# Designing a minibinder against a MOSC domain-containing protein from Bradymonadales

Target sequence: MSEHWQGTLQQIWICAERGGTPAATEQAQAVAGTGLRGDRYFSPSLQRDPARQVTLIASEVLDEVALHHKIDLRDGRHRRQLVVNGVPLNDLVGQEFLVGSVRLKGVELCEPCSRMARLSGEKNAIKAFVHRGGLNAEILIGGDLSPGTTILPVPPLQGRLPL

Starting minibinder: MFELSEKEREAYKEMYKAFKEFKKKGKDDIELQRAVKKIAKEYDIDEVLYKYAYFLLFELDEKIGDKFSAEEIVELMAKYLKSFFN

Modelled complex:
């Protein structure tokens, strides 16, 4: 795996209520241990499962699926929160990375589910997104998020510093 | 070969001072993020460099706490970046 990738946060999607319509936003607050403020899964008084705090999906996959499978979810129907570009999401399971000053840790792949399949059509949506449906991540350090923010790898200090 | 400039080292020292104030007062991460970004703007620090500074402030604090001076912390940050970018 290359250590020298650099990506960009392209879009932030927030859905204020369960079952609601996701809306693109120009700013969001990531809260460590919890999620994105204002999203349907955010609870200010409750620690969330590391796998249920924030979701990411690659814009490259959304574009490819739209082009080759004629399933266009770029209006937010992917139901992920952070649309990223140039980020090797599948390689980030178990790895920490930066979205600006926000520190995330990949927990598990966000595989296509029945909800995503219903929005996109059944057979082709599942096959189109299998093993590239995105990443579920834990928020280790919170902060402000906005489109255009740089996304960076953070290799561990071990072996780089005499500590 | 990557190397932090004197200007960048001075900015990192100011960011470390802001971090220590953040910890002392128990302020939230958003206030610290904004303070670090303001210092980066004042010193004209590259976006990538101040984002790594922010990460390193938390990481070094976790690993070594208050064992080192501000100057030593900045040199550890510089060494990390040199190791990573080379």
């Amino acid at each position: 795996m290359s250590e020298h990738w650099q990506g960009t946060l392209q879009q932030i999607w927030i859905c204020a209520e369960r079952g609601g319509t996701p809306a693109a936003t120009e700013q969001a607050q990531a809260v460590a241990g919890t999620g994105l403020r204002g999203d349907r899964y955010f609870s200010p008084s409750l620690q969330r499962d590391p796998a249920r705090q924030v979701t990411l999906i690659a814009s490259e996959v959304l574009d490819e699926v739209a082009l080759h499978h004629k399933i266009d979810l770029r209006d937010g129907r992917h139901r992920r929160q952070l649309v990223v570009n140039g980020v090797p999401l599948n390689d980030l399971v178990g790895q920490e990375f930066l979205v600006g000053s926000v520190r995330l840790k990949g927990v598990e792949l966000c595989e296509p589910c029945s909800r995503m399949a219903r929005l996109s059509g059944e057979k082709n949506a599942i096959k189109a997104f299998v093993h590239r449906g995105g990443l579920n991540a834990e928020i280790l350090i919170g902060g402000d998020l906005s489109p255009g923010t740089t996304i960076l790898p953070v290799p561990p200090l071990q072996g780089r510093l005499p500590l | 070969m990557f190397e932090l400039s004197e200007k960048e080292r001075e900015a990192y020292k100011e960011m470390y001072k802001a971090f220590k104030e953040f910890k002392k007062k128990g302020k939230d991460d958003i206030e610290l993020q904004r303070a670090v970004k303001k210092i980066a703007k004042e010193y004209d620090i590259d976006e990538v460099l101040y984002k790594y500074a922010y990460f390193l402030l938390f990481e070094l604090d976790e690993k070594i706490g208050d064992k080192f001076s501000a100057e030593e912390i900045v040199e550890l940050m510089a060494k990390y970046l040199k190791s990573f970018f080379n």

All structures and binding effects described here come from computation, not measurement.

## F68Y

The first candidate adds a hydroxyl to Phe68, in a loop of the binder. The starting design has no reliably modelled position on the target, so no contacts can be assigned to this residue.

The predicted effect is positive, and the candidate becomes the reference, the design to which later mutations are applied. Tyr68 makes no consistent contact with the target, which leaves the gain unexplained.

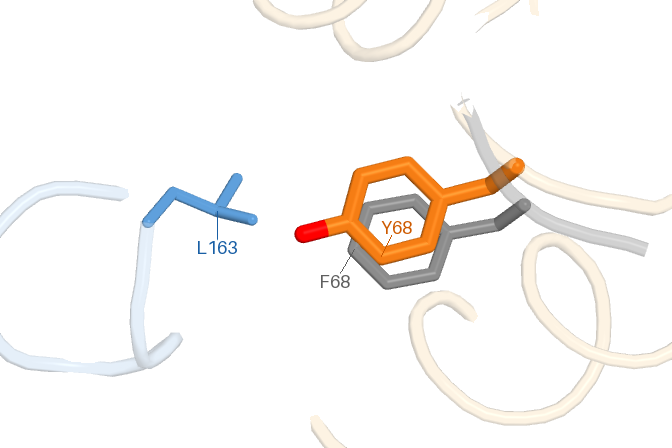
F68Y near target Leu163, with the old side chain in gray, the new one in orange and the target in blue. Here and below, any dashes link polar atoms that lie close in one sampled model; the description keeps to bonds found in a majority of the models.

## R34Q/I64L

Binder Arg34, in helix 2, has no regular partner on the target, while Ile64 in helix 3 rests against target Leu163.

The pair is computed to be highly unfavorable and is dropped. The binder can no longer be placed with confidence. Either the lost charge or the shifted side-chain branch could be responsible.

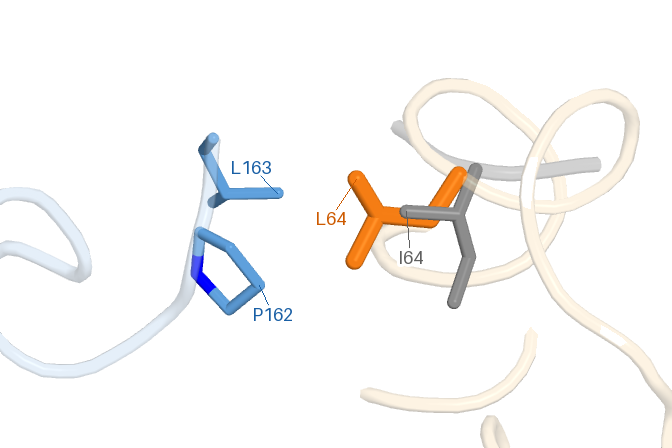
I64L with target Pro162 and Leu163.

## K51T

Lys51, in binder helix 3, lies against target Gly100 and is exchanged for threonine.

The modelled interaction gets much stronger, making this the new reference. Thr51 keeps Gly100 and adds target Leu98 and Leu152. A compact, branched side chain probably suits this nonpolar patch better than a long, charged one. Farther away, binder Leu60, Leu76 and Phe84 gain contacts with the target's C-terminal tail, although Lys79 loses one there.

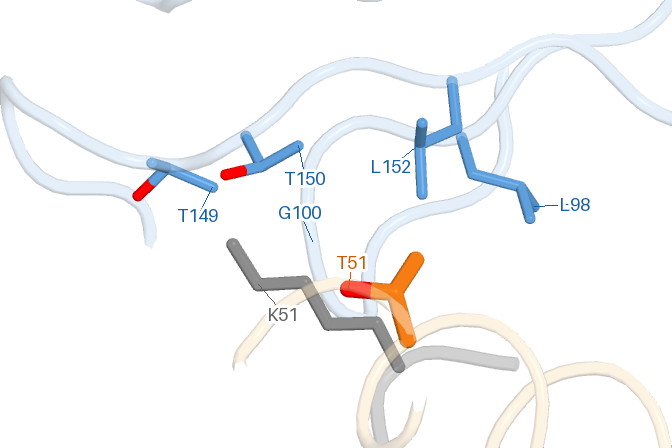
K51T among target Leu98, Gly100, Thr149, Thr150 and Leu152.

## Y52E/E59D/L60M/S83D

In binder helix 3, Tyr52 contacts target Leu98, Leu152 and Pro155 and hydrogen-bonds to the backbone of Pro153. Binder Glu59 forms a salt bridge with target Arg103 and touches Leu157, and binder Leu60 meets target Leu161. In binder helix 4, Ser83 hydrogen-bonds to target Arg160.

Together the mutations have a strongly negative predicted effect, so the reference stands. No credible complex emerges. Putting a carboxylate among nonpolar residues makes Y52E a suspect, but this candidate cannot separate the four changes.

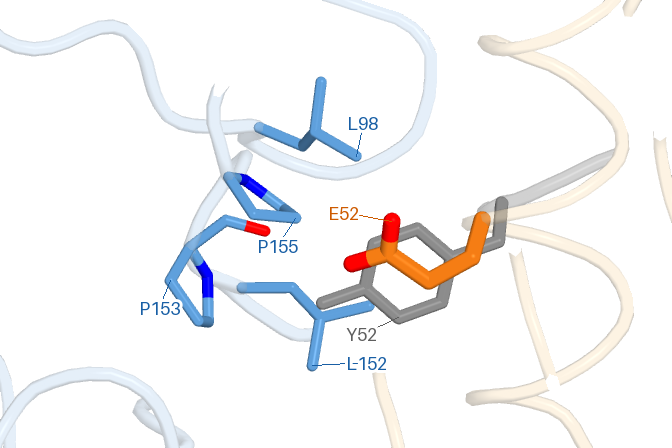
Y52E with target Leu98, Leu152, Pro153 and Pro155.

## Q33Y/V48R

Gln33, in binder helix 2, sits against target Ser101, Gly143 and Asp144, with a hydrogen bond to the Asp144 backbone. Val48, in binder helix 3, touches target Leu152.

This candidate is set aside because the modelled interaction gets much weaker. Tyr33 contacts target Gly100 and Ser101 but lacks the backbone bond, and binder Asp29 loses its own bond to target Gly142. Arg48 still reaches target Leu152, now bringing a charge to it. Both a displaced helix 2 and that mismatch are plausible causes.

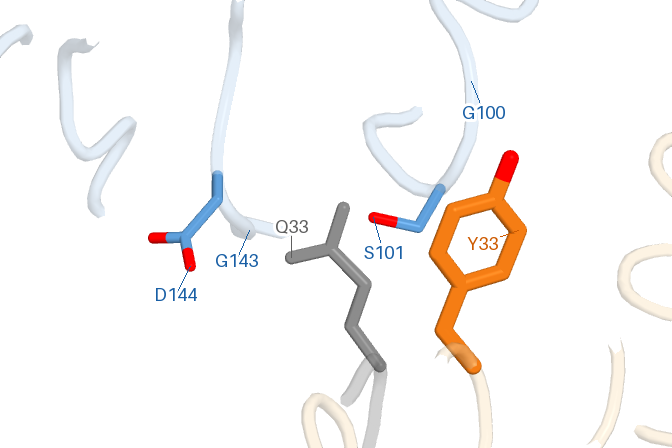
Q33Y with target Gly100, Ser101, Gly143 and Asp144.

## L76N

Leu76, in binder helix 4, leans on target Pro162. Asparagine is of similar size but polar.

The predicted effect is neutral, and leucine stays. Asn76 touches target Leu161 instead, while binder Phe84 leaves target Arg160. The leucine's contact with the proline apparently contributes little.

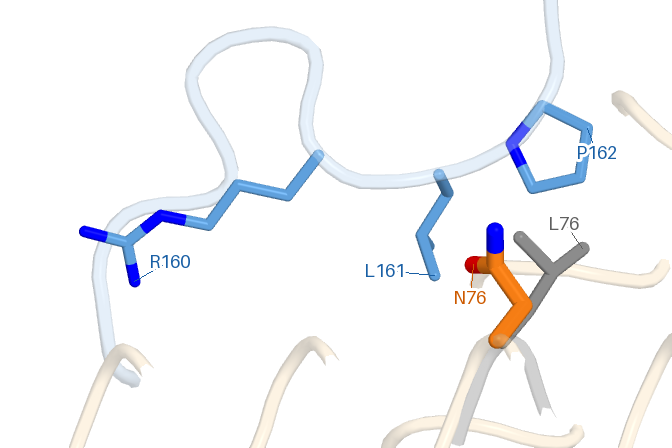
L76N with target Arg160, Leu161 and Pro162.

## L76F

The same binder leucine, next to target Pro162, now gives way to an aromatic ring.

The modelled interaction is essentially unchanged, and so is the reference. Phe76 keeps the Pro162 contact. Rings often stack well on proline, but with both asparagine and phenylalanine tolerated, this site seems fairly indifferent to chemistry.

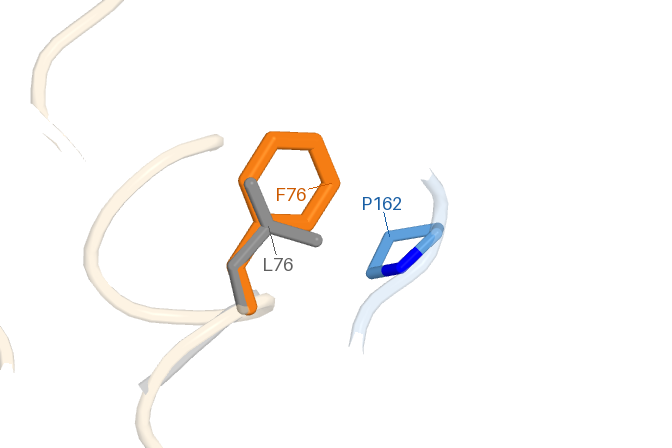
L76F beside target Pro162.

## K63R

Binder Lys63, in helix 3, contacts Leu163, the target's last residue. Arginine preserves its positive charge.

The swap is computed to be neutral and is not kept. Arg63 moves to target Leu161, and binder Phe84 trades target Arg160 for Leu157. The tail may be flexible enough to offer several equivalent arrangements.

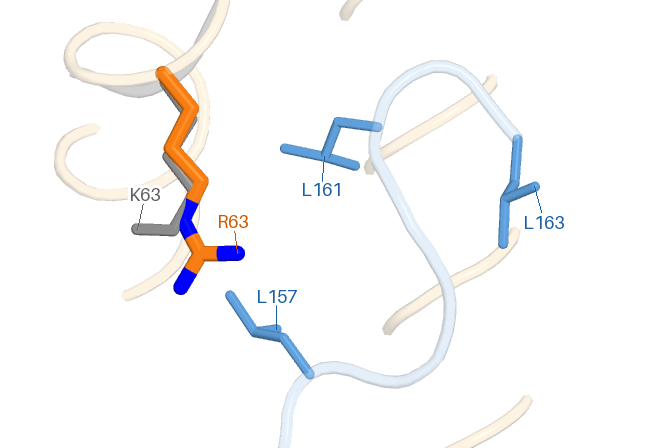
K63R with target Leu157, Leu161 and Leu163.

## T51K/K79R

Binder Thr51, which contacts target Leu98, Gly100 and Leu152, reverts to lysine. Binder Lys79, in helix 4, only grazes target Arg160 and Pro162.

The predicted effect is negative, and the reference is retained. Lys51 holds on to target Leu152 alone, Arg79 meets target Leu161, and binder Asp29 and Ile30 lose contacts. Since K51T helped on its own, its reversal is the likelier cause, though K79R may contribute.

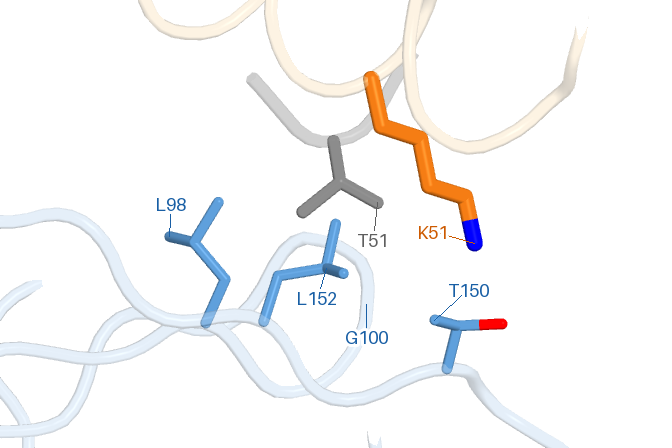
T51K with target Leu98, Gly100, Thr150 and Leu152.

## I64V/L76I

Two conservative mutations face the target's tail, where binder Ile64 touches Leu163 and binder Leu76 touches Pro162.

The combination is computed to be favorable and becomes the reference. Val64 just brushes target Pro162, and Ile76 stays against it. Binder Phe55 gains target Pro155, and binder Tyr80 gains a hydrogen bond to the target's Pro156 backbone. The tail may settle better across the helices, but neither mutation can be credited alone.

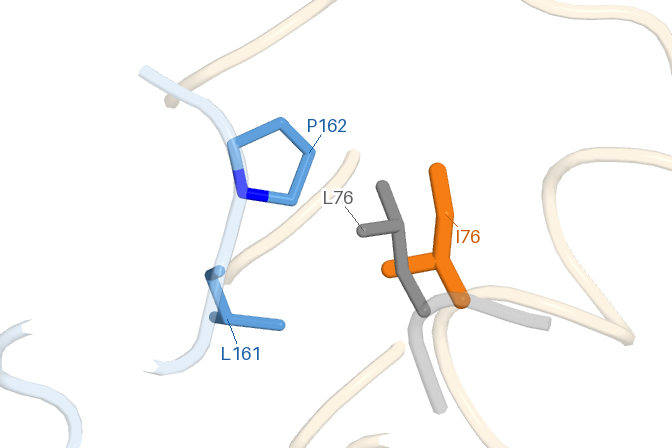
L76I with target Leu161 and Pro162.

## L60I

Leu60, in binder helix 3, packs against target Leu161. Isoleucine has the same atoms but branches closer to the backbone.

The modelled interaction gets weaker, so Leu60 remains. Ile60 hardly reaches target Leu161, and binder Tyr80 loses both its contact with target Pro155 and its bond to Pro156. Shape seems to matter here as well as hydrophobicity.

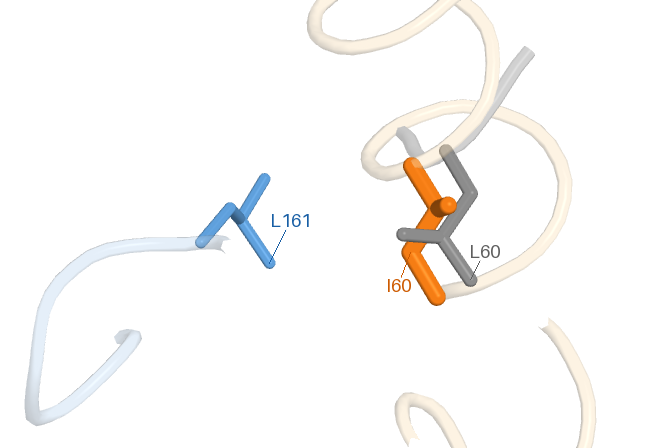
L60I beside target Leu161.

## R34K/Y52R/Y54F/S83T

In the reference, binder Arg34 forms a salt bridge with target Asp144, and binder Tyr52 lies among target Leu98, Leu152 and Pro155, bonded to the Pro153 backbone. Binder Tyr54, in helix 3, touches target Ser101, while binder Ser83 skims target Arg160.

The set is computed to be very unfavorable and is discarded. The binder's placement becomes uncertain. Y52R is the most drastic change, again putting a charge where the ring was, but the milder mutations cannot be cleared.

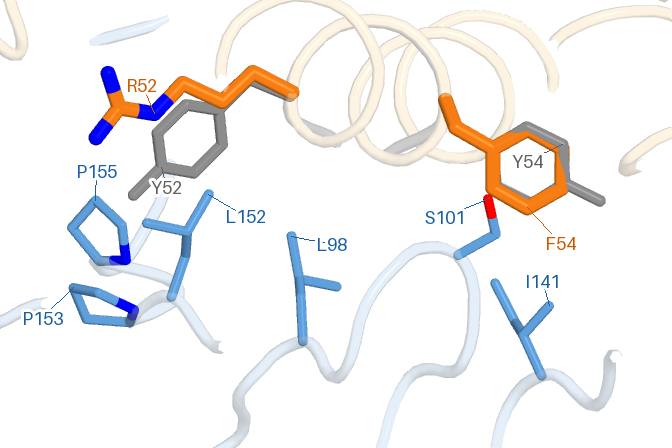
Y52R and Y54F with target Leu98, Ser101, Ile141, Leu152, Pro153 and Pro155.

## Y52E

Binder Tyr52 is now mutated alone. Its ring contacts target Leu98, Leu152 and Pro155, and it hydrogen-bonds to the target backbone at Pro153.

The predicted effect is strongly negative, and tyrosine stays. Once more, no dependable bound arrangement is found. Glutamate presumably cannot replace the ring's packing and is costly to bury among leucines. This mutation could by itself account for the result of Y52E/E59D/L60M/S83D.

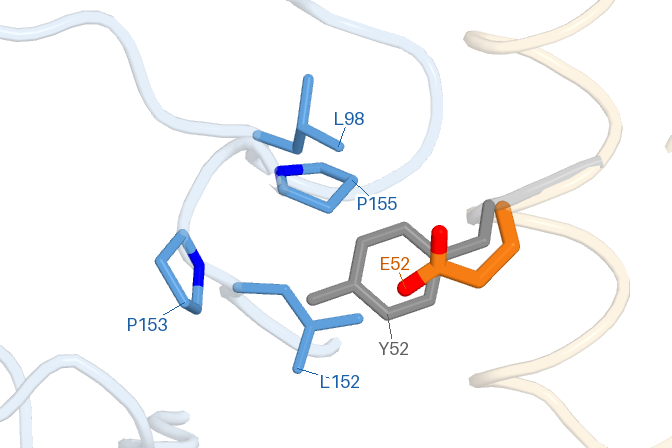
Y52E, laid onto the earlier design's pose, with target Leu98, Leu152, Pro153 and Pro155.

## Y50F

Tyr50, in binder helix 3, hydrogen-bonds to target Ser101. Phenylalanine keeps the ring without the hydroxyl.

Little changes in the modelled interaction, and the reference keeps Tyr50. Phe50 makes only glancing contact with target Ser101, while binder Glu47 gains a bond to the target's Thr150 backbone. The lost hydrogen bond appears dispensable, or is offset by the new one.

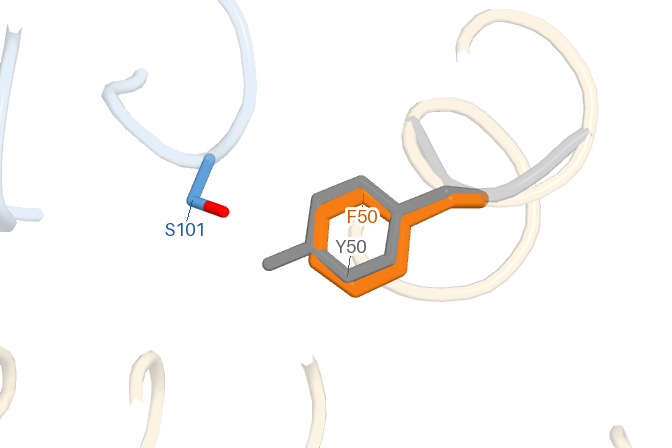
Y50F beside target Ser101.

## E47D/F58H/K63R/S83Q

In binder helix 3, Glu47 lightly touches target Thr150, Phe58 rests on target Ile141, and Lys63 meets target Leu163. Binder Ser83 lies at the fringe of target Arg160.

The modelled interaction gets stronger, and all four mutations enter the reference. His58 keeps target Ile141, while Asp47, Arg63 and Gln83 make only faint contacts. The target's tail rearranges: Pro162 gains binder Lys79 and Tyr80, and Leu163 gains binder Ile76, although Tyr80 loses its earlier backbone bond. This repacking may explain the gain. K63R was neutral alone, and the other mutations are not isolated.

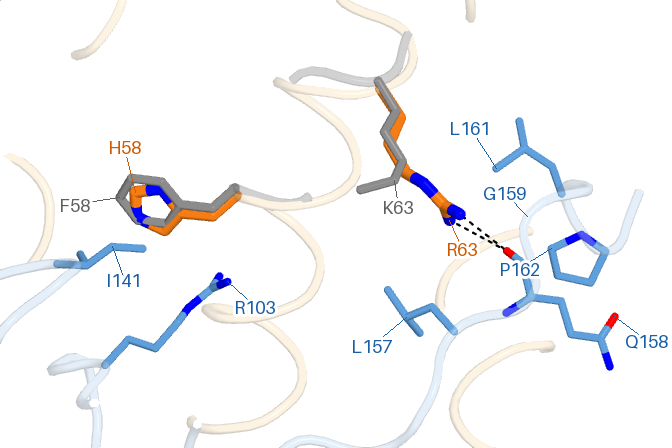
K63R and F58H with target Arg103, Ile141, Leu157, Gln158, Gly159, Leu161 and Pro162.

## T51I/H58D/R63L/F84I

Binder Thr51 contacts target Leu98, Gly100 and Leu152, and binder His58 contacts target Ile141. Binder Arg63 skirts the target's tail, and binder Phe84, in helix 4, lies on target Pro155 and Leu157.

A large negative effect is predicted, leaving the reference in place. Ile51 keeps its neighbors and adds target Thr150. Asp58 exchanges target Ile141 for a salt bridge to Arg103, Leu63 scarcely touches target Leu161, and Ile84 loses target Leu157. Binder Asp29 and Gln33 also lose their original backbone bonds, though Gln33 finds another. Removing two rings or crowding position 51 may be at fault. A new salt bridge clearly does not guarantee a better prediction.

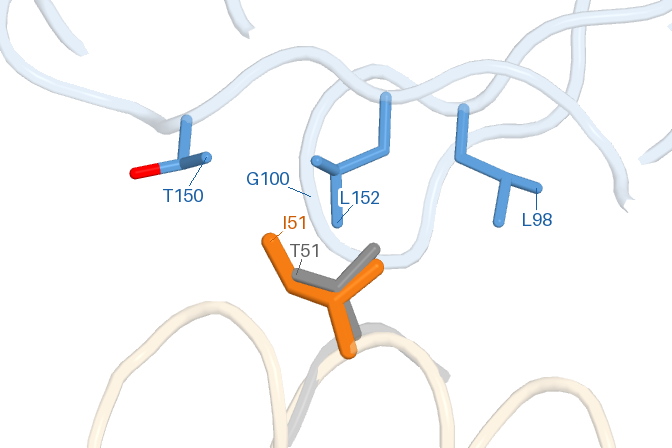
T51I with target Leu98, Gly100, Thr150 and Leu152.

## R63K

Binder Arg63, in loose contact with target Leu157, Gln158, Gly159 and Leu161, returns to lysine.

The predicted effect is negligible, and arginine is retained. Lys63 brushes target Leu157 and Leu161. The swap has now been neutral in both directions, suggesting that arginine was not the source of the gain in E47D/F58H/K63R/S83Q.

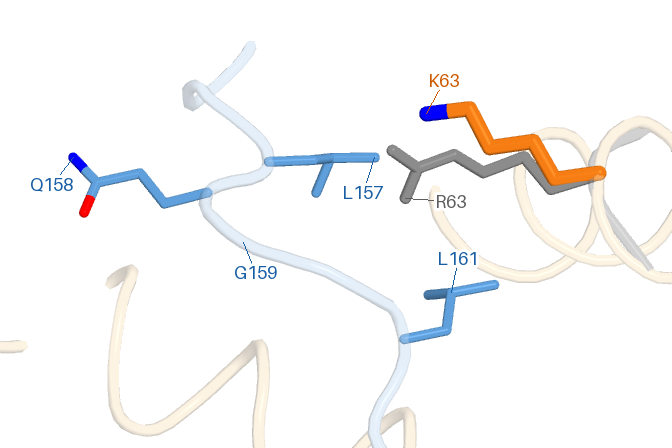
R63K with target Leu157, Gln158, Gly159 and Leu161.

## K79H

Binder Lys79 lies against target Pro162. Histidine offers a shorter, mostly uncharged ring.

This mutation is computed to make no real difference and is not adopted. His79 also contacts Pro162, so the position probably needs neither lysine's length nor its charge.

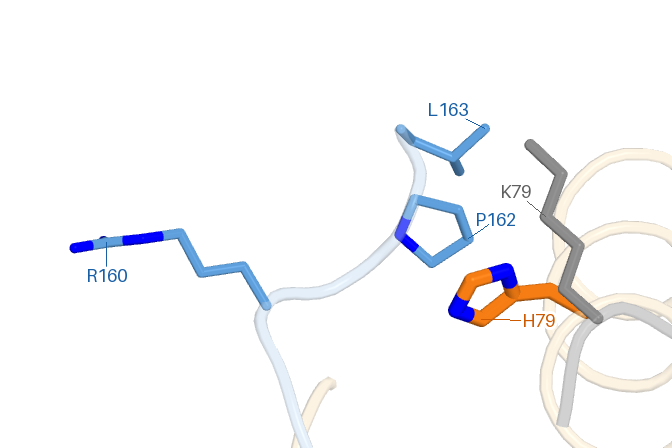
K79H with target Arg160, Pro162 and Leu163.

## The final design

The best design is the reference established by E47D/F58H/K63R/S83Q. Relative to the start, it carries E47D/K51T/F58H/K63R/I64V/F68Y/L76I/S83Q. Its modelled interaction is much stronger, and its interface is predicted with confidence.

Final sequence: MFELSEKEREAYKEMYKAFKEFKKKGKDDIELQRAVKKIAKEYDIDDVLYTYAYFLLHELDERVGDKYSAEEIVEIMAKYLKQFFN

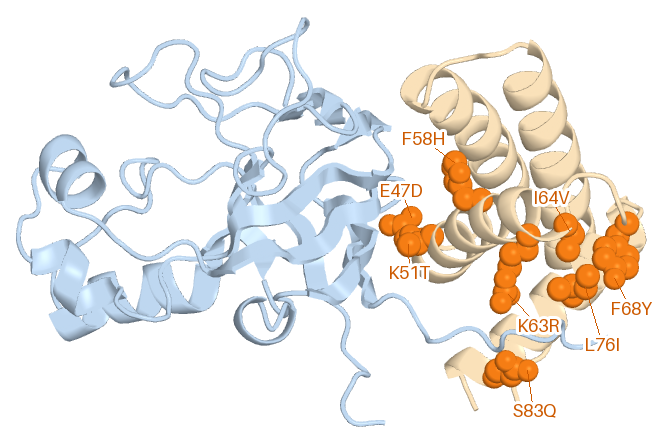
The final complex, with the target in pale blue, the binder in pale orange and side chains that differ from the start as orange spheres.

## What the target asks of a binder

The predictions favor close packing of binder helix 3 against the nonpolar patch of target Leu98, Leu152 and Pro155. Single mutations support threonine over lysine at binder position 51 and tyrosine over glutamate at 52, where the side chain combines ring packing with a backbone hydrogen bond. Binder Val48 and Phe55 complete the patch. Every candidate that introduces a charge at 48, 51 or 52 is computed to be unfavorable.

Polar contacts flank this center. Binder Asp29 and Gln33 bond to the target backbone at Gly142 and Asp144, while binder Arg34 and Glu59 pair with target Asp144 and Arg103. Binder His58 covers target Ile141. Keeping these is consistent with the predictions, although none is tested alone.

Along the target's tail, the models favor nonpolar and aromatic surfaces, supplied by binder Tyr68, Ile76, Tyr80 and Phe84, with leucine preferred to isoleucine at 60. Binder positions 50, 63, 76 and 79 tolerate the single substitutions tried. The changes to avoid are those that bring charge into the central patch, remove the Tyr52 ring or pull helix 2 away from its backbone partners.